An exposed β-strand poses two chemical problems for a binder. Its backbone needs hydrogen-bond partners in the right register, while its side chains, some greasy and some polar, each need a suitable neighbor. The site here, on an AsnC family transcriptional regulator from Paracoccus jeotgali, was such a strand with a helix beside it.

The target's sequence: MPDATDRRILRQYLADPDQPMTELAERAGVTQATLWRRLDKMRQSGVIRGQTVQIDWRRMGYEVEVSLRFTLDKSSPRAFDDFTEAAREVPEVIEIQTFLGSVDFRLSVIARDMAHWQQIYRSRILTLPHVETSDALMLVTTVKHSDALPL

The starting design, a 94-residue minibinder: SVEKFFKKLKAKGKKMTKKEFIEILEEHSDVKKILEPYFQDFLEDDSEPDEVSVREEIEGDDKSDIIEYEDKYGITNSIIYSEGNLYFFQSAKR

In silico complex, binder last:
Amino acid sequence: MPDATDRRILRQYLADPDQPMTELAERAGVTQATLWRRLDKMRQSGVIRGQTVQIDWRRMGYEVEVSLRFTLDKSSPRAFDDFTEAAREVPEVIEIQTFLGSVDFRLSVIARDMAHWQQIYRSRILTLPHVETSDALMLVTTVKHSDALPL
Amino acid sequence: SVEKFFKKLKAKGKKMTKKEFIEILEEHSDVKKILEPYFQDFLEDDSEPDEVSVREEIEGDDKSDIIEYEDKYGITNSIIYSEGNLYFFQSAKR
């Protein structure tokens, strides 16, 4: 169980993960040696699982982002594993989530434009193994906007 | 306007030919420009089915106007107008 010192460290770490160790230690009220030791222990125990990078794919030239939901034919005990293995090989799939319930998988897919999306959909997505249904949703445009901020 | 476009479509009927759909779409150039990436290939290809359907769905307080076509690949394609937004939806079943 993380103690009070660990919680102070994590609070300051989450506020700015890119700050220097010297600044993090100062803000958390610990020595750099203590900070290093505590962070290392939290990484080894799995309290800190890692860091992720968030990318604005539109700025990278990907104008289309599609949310996909799948149900699988589960007659094979390998259905989920086969689907996952195949989906991981599709470069444009940037996220894979599994569920219990009426939806088995959700994927996020990026594409340069609609023509590229249709190519990916027909050739790479609809060919994924064990798919029973595939639903893809994307926002085309907002026709009505919320009111302007009151001043 | 999108609302006028859907009102015209719904007044035409629940099902129409691609020619009938195009005639209404041409009267609404703002909507035509928006829908072009989602419909143009289907509308221009004579090998595609010649049917576009229009319906309204109500779920609780929310109304949705839906244009739908099934393409030659068996994929259901829909434009959905709901809560001020236009969506494109594709559904496939194996």

All structures and outcomes here are model predictions, and experiments might show something different.

The binder's fourth strand ran along the target from Glu132 to Thr142, pairing backbone to backbone, while its third helix and third strand covered nearby side chains. Swaps are always in the binder, and residues numbered above 94 belong to the target. Each step was compared with the working design, the best up to that point.

The first step combined Ile75→Val, Gly84→Val and Ala92→Asp, and we'd expect weaker binding than the starting design's. Val75 still touched the target's Tyr121 but no longer reached Leu126. Val84, in the loop before strand 4, met Thr142 but lost glycine's backbone hydrogen bond with Lys144. Asp92 put a charge against greasy Leu126, plausibly a poor match, though the swaps couldn't be judged separately. None was kept.

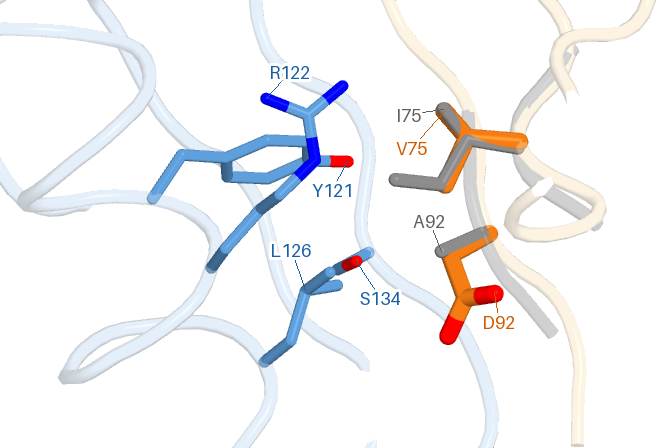
Ala92→Asp and Ile75→Val near the target's Tyr121, Arg122, Leu126 and Ser134, with old side chains gray, new ones orange and target residues blue. Each close-up shows one of several predicted models, with close polar atoms joined by dashes; the discussion ignores those that don't recur across predictions.

With Gln40→Lys, Phe89→Arg and Ala92→Val, predicted affinity improved. On strand 4, Phe89 had rested against the target's Asp135 and Leu137. Arginine kept the leucine contact and formed a salt bridge with the aspartate, although the binder's Ser91 lost its hydrogen bond there. Val92 offered Leu126 a larger, strand-friendly hydrocarbon, while position 40 in helix 3 had no lasting contact either way. Charge pairing and packing may both have helped, and all three swaps entered the working design.

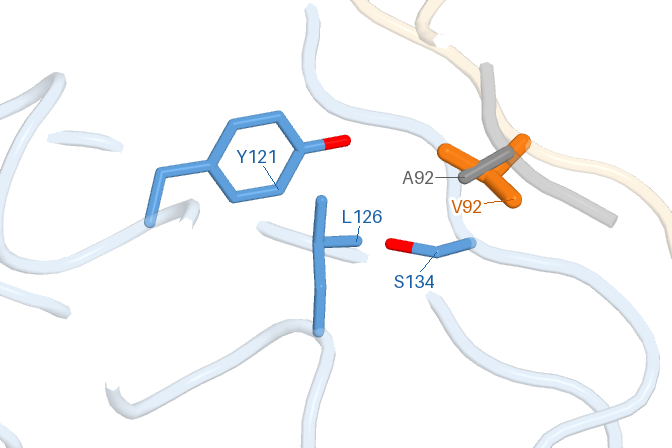
Ala92→Val beside the target's Tyr121, Leu126 and Ser134.

Next came Glu3→Leu, Tyr81→Leu and Asn85→Lys, which, according to the prediction, made the binder better at holding the target. The contacts didn't explain why. Position 3, in the first helix, went from grazing the target's Lys144 to grazing Val143. Leu81 on strand 3 touched Val143 less than tyrosine had, and Lys85 stayed against Leu139 but gave up asparagine's hydrogen bond to Thr142. The trio was carried forward.

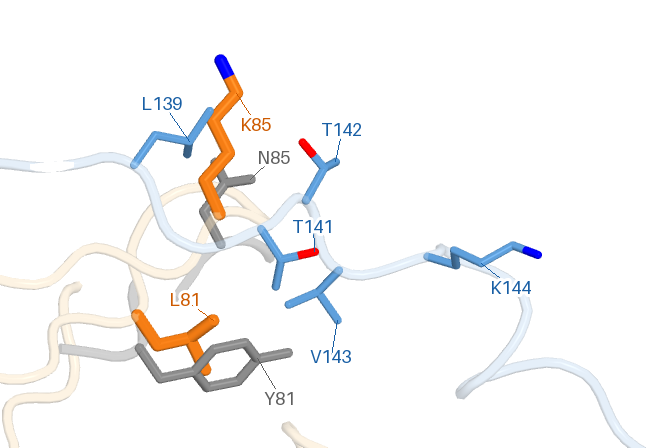
Asn85→Lys and Tyr81→Leu with the target's Leu139, Thr141, Thr142, Val143 and Lys144.

For Val92→Tyr alone, we'd expect binding on par with the working design's. Tyrosine lay against the target's Leu126 and paired with the backbone of Ser134, just as valine had. The position apparently had room for a ring but little use for it, so valine stayed.

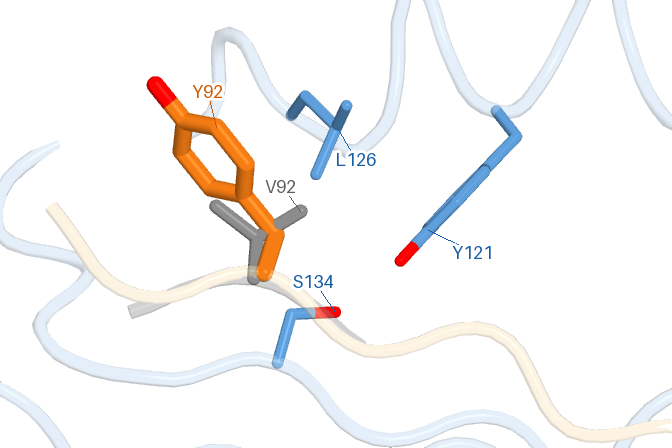
Val92→Tyr near the target's Tyr121, Leu126 and Ser134.

Under Ile34→Leu, Pro37→Trp and Lys93→Phe, predicted affinity declined. In helix 3, Leu34 settled against the target's Val140 and Thr141, which isoleucine had only brushed, and Trp37 took over proline's contact with Met114. Phe93, at the end of strand 4, met Thr133 as lysine had. The contacts showed no clear cause, though losing a positive charge near the target's Glu132 may have mattered. The swaps were dropped.

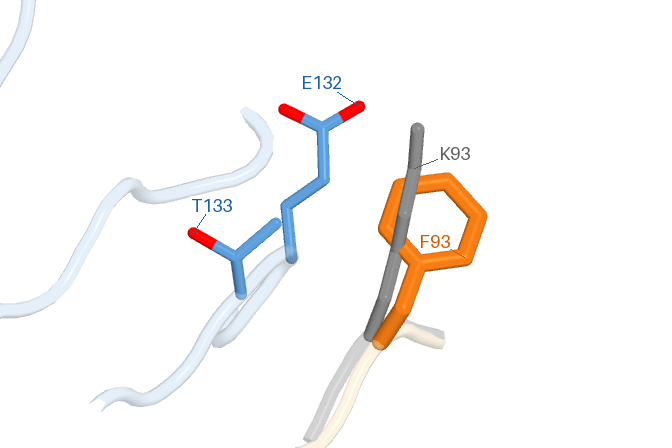
Lys93→Phe beside the target's Glu132 and Thr133.

Gln90→Phe on its own was predicted to make the binder far worse at holding the target. From the middle of strand 4, glutamine had hydrogen-bonded to Trp117 and Gln118 on the target's helix. Phenylalanine touched both, along with Met114, Tyr121 and Met138, but could not replace those bonds, and the binder's Phe88 lost contact with Met138. The ring probably left polar groups unsatisfied and crowded its neighbor, a cost that broader contact did not repay. Glutamine stayed.

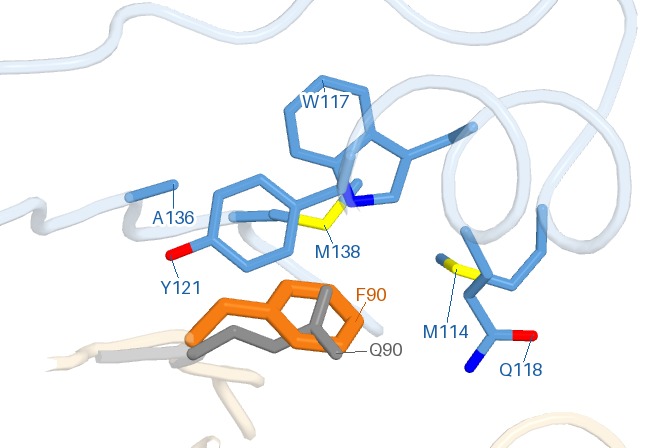
Gln90→Phe among the target's Met114, Trp117, Gln118, Tyr121, Ala136 and Met138.

For the variant with Leu81→Tyr, Lys85→Arg and Lys93→Tyr, we'd expect weaker binding. The restored Tyr81 pressed on the target's Val143 again, Arg85 reached Thr142 as well as Leu139, and Tyr93 remained against Thr133. Those contacts offered no explanation. This was another setback involving a ring in place of Lys93, but neither step isolated that swap. The working design stood.

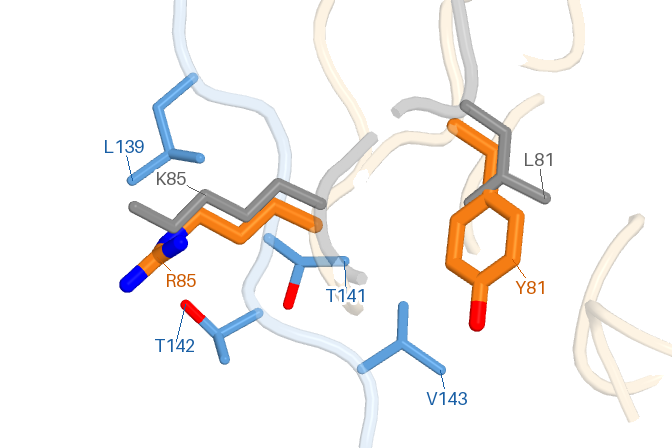
Lys85→Arg and Leu81→Tyr near the target's Leu139, Thr141, Thr142 and Val143.

Tyr38→Gln, Phe88→Ile and Lys93→Arg together lowered predicted affinity. Tyr38 on helix 3 and Phe88 on strand 4 had both leaned on the target's Met114. Gln38 left Met114 and Val140 for a hydrogen bond with Gln118, while Ile88 kept Met138 and picked up Val140 but also left Met114. Arg93 met Thr133 as before. Stripping both rings from a methionine, which packs well against aromatics, seemed the likeliest cost. Nothing was retained.

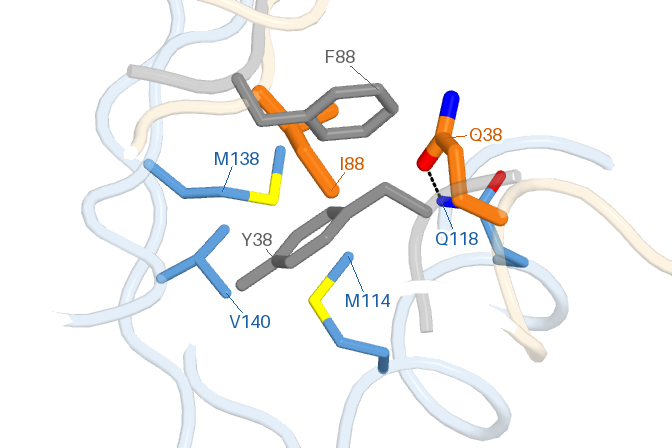
Phe88→Ile and Tyr38→Gln with the target's Met114, Gln118, Met138 and Val140.

The prediction for Leu81→Met, Gly84→Arg and Leu86→Ala was a much poorer hold on the target. Leu86 had packed against the target's Val140 and Thr141 and paired with their backbone, whereas alanine merely grazed Val140. Arg84 lost glycine's backbone bond with Val143, and Met81 found no stable partner. This end of the strand pairing seemed to have come undone, perhaps through lost packing, a loop that needed glycine's flexibility, or both. The variant was set aside.

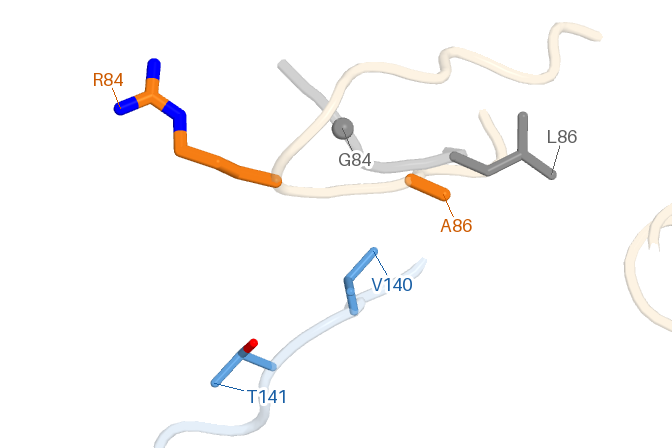
Leu86→Ala and Gly84→Arg, shown with the target's Val140 and Thr141.

With the single swap Ile80→Phe, we'd expect stronger binding. From strand 3, isoleucine had hardly reached the target's Leu137, and the longer ring now rested against it. The binder's Arg89 gave up that leucine, but Ile34 closed onto Thr141, Leu81 onto Val143, and Gln90 added a hydrogen bond involving the backbone at Tyr121. Covering a hydrophobic side chain apparently helped the wider interface settle, and Phe80 joined the working design.

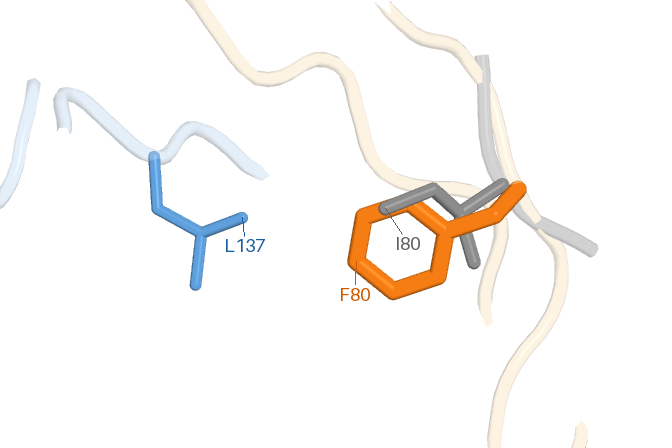
Ile80→Phe beside the target's Leu137.

Leu86→Ile, also made alone, reduced predicted affinity. Isoleucine preserved the packing and backbone bonds with the target's Val140 and Thr141 and even reached Val143, so lost contacts were not the explanation. Branching closer to the backbone may simply have fitted this spot less comfortably. Leucine was kept.

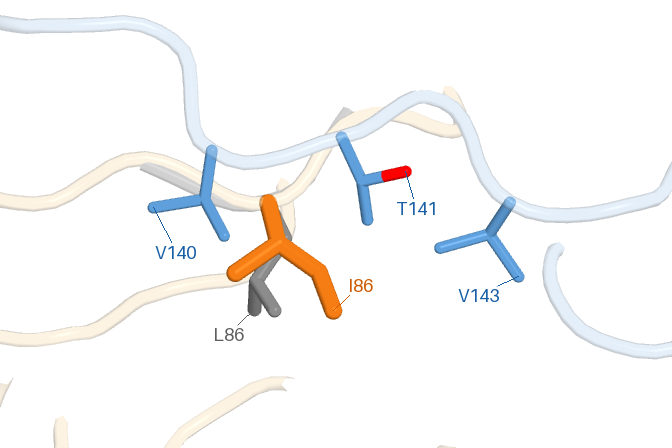
Leu86→Ile against the target's Val140, Thr141 and Val143.

According to the prediction, Asp45→Asn, Val52→Leu and Ile75→Val left the binder no better or worse at holding the target. Loop positions 45 and 52 had no persistent target contact before or after, and this time Val75 reached both the target's Tyr121 and Leu126. Elsewhere, Arg89 regained Leu137, while Val92 lost Leu126 and Gln90 lost its bond at Tyr121. Valine thus looked tolerable at 75, hinting that the first step's trouble lay in the other swaps. The working design was unchanged.

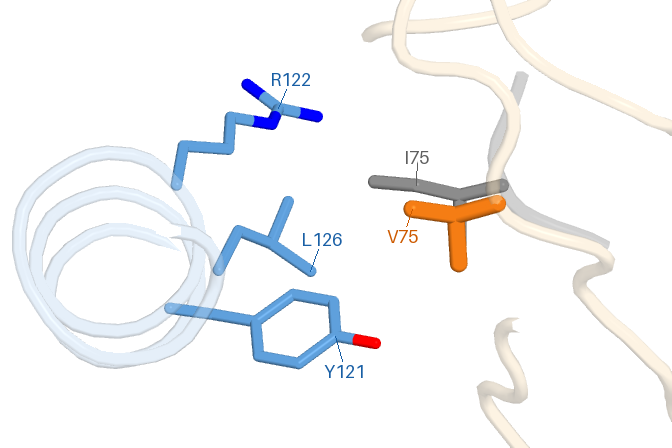
Ile75→Val near the target's Tyr121, Arg122 and Leu126.

For Ser1→Asn, Phe80→Leu and Gly84→Met, we'd expect far weaker binding. The model could not place this binder with confidence, so its new contacts were unknown. Previously, the N-terminal serine had touched the target's Asp147, Phe80 had covered Leu137, and Gly84 had bonded to the backbone of Val143. Losing the ring or the glycine were both plausible causes, and the swaps were discarded.

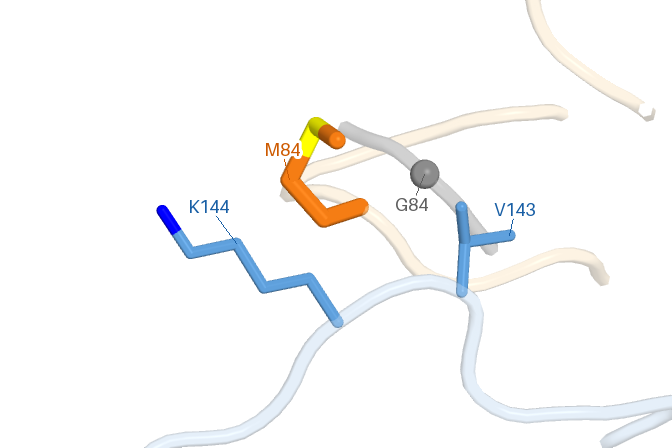
Gly84→Met with the target's Val143 and Lys144.

After Ser1→His, Pro37→Met and Val92→Asn, predicted affinity fell sharply. His1 no longer held the target's Asp147, and Met37 only skimmed Met114, where proline had packed. Asn92 kept valine's contacts but set a polar amide against Leu126. The binder's Ile34 also lost Thr141, and Gln90 its bond at Tyr121. Several small losses may have added up, and none of the swaps was adopted.

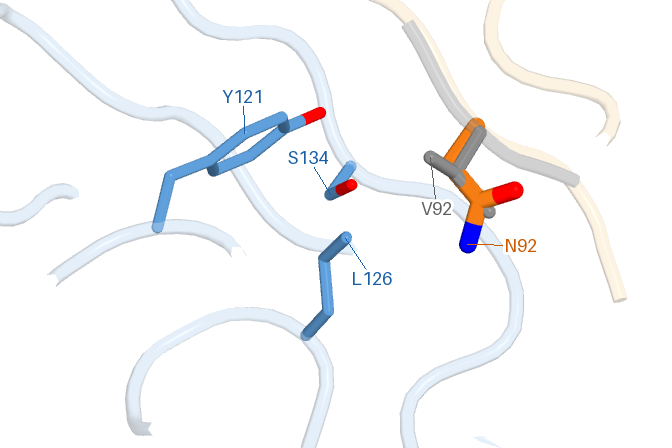
Val92→Asn near the target's Tyr121, Leu126 and Ser134.

Ile75→Leu, Leu86→Thr and Tyr87→Val were predicted to make the binder much worse at holding the target, and no reliable bound arrangement emerged. Ile75 had covered the target's Tyr121 and Leu126, Leu86 its Val140 and Thr141, and Tyr87 its Leu137 and Leu139. Shrinking adjacent side chains on strand 4 probably removed packing on both faces of the sheet, though no single swap could be blamed. These were dropped too.

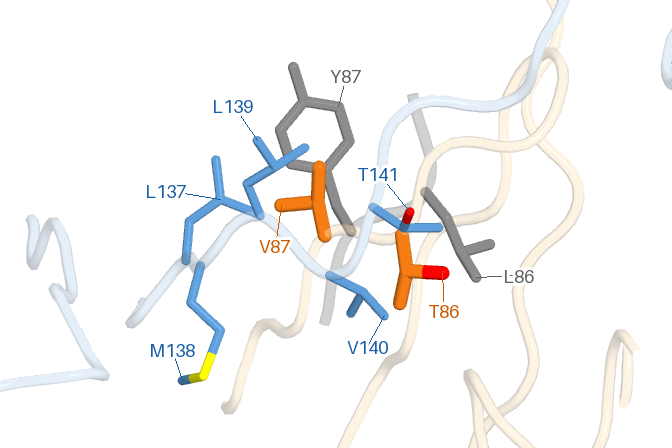
Leu86→Thr and Tyr87→Val, with the variant overlaid on the earlier design's pose, along the target's Leu137 through Thr141.

The best design overall was the one completed by Ile80→Phe, which also carried Glu3→Leu, Gln40→Lys, Tyr81→Leu, Asn85→Lys, Phe89→Arg and Ala92→Val. It was predicted to bind far better than the start, with a confidently modelled interface.

Its sequence: SVLKFFKKLKAKGKKMTKKEFIEILEEHSDVKKILEPYFKDFLEDDSEPDEVSVREEIEGDDKSDIIEYEDKYGITNSIFLSEGKLYFRQSVKR

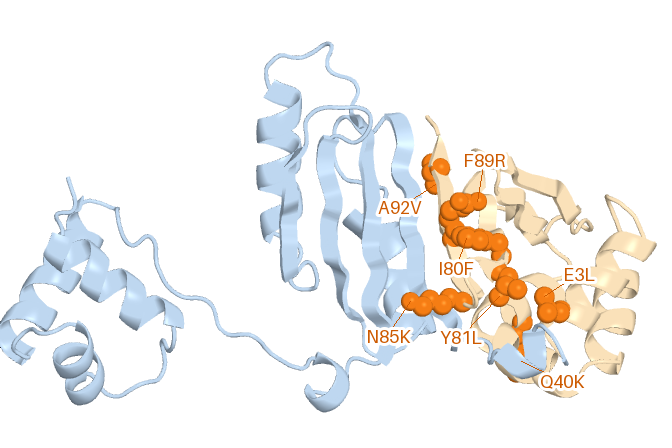
The final complex, with the target pale blue, the binder pale orange and side chains that differ from the start as orange spheres.

For this target, the predictions favored a binder strand paired along the target's backbone, with side chains matched to each patch. The clearest evidence came from single swaps in the binder: glutamine at 90 to hydrogen-bond with the target's Trp117 and Gln118, phenylalanine at 80 to cover Leu137, and leucine at 86 against Val140 and Thr141.

Grouped swaps gave softer support for Tyr38, Phe88 and compact Pro37 around the target's Met114, and for Tyr87 over Leu137 and Leu139. They also pointed to an aliphatic residue at 75 and valine at 92 beside Leu126, with tyrosine tolerated at the latter. Arginine suited 89 beside the target's Asp135, although the final model showed packing there rather than a salt bridge.

The predictions argued against a greasy ring at 90 and isoleucine at 86. Less certainly, they disfavored shrinking Leu86, putting aspartate or asparagine at 92, and replacing Gly84 or Lys93. Touching more of the target was not enough to improve predicted binding, especially when it cost hydrogen bonds.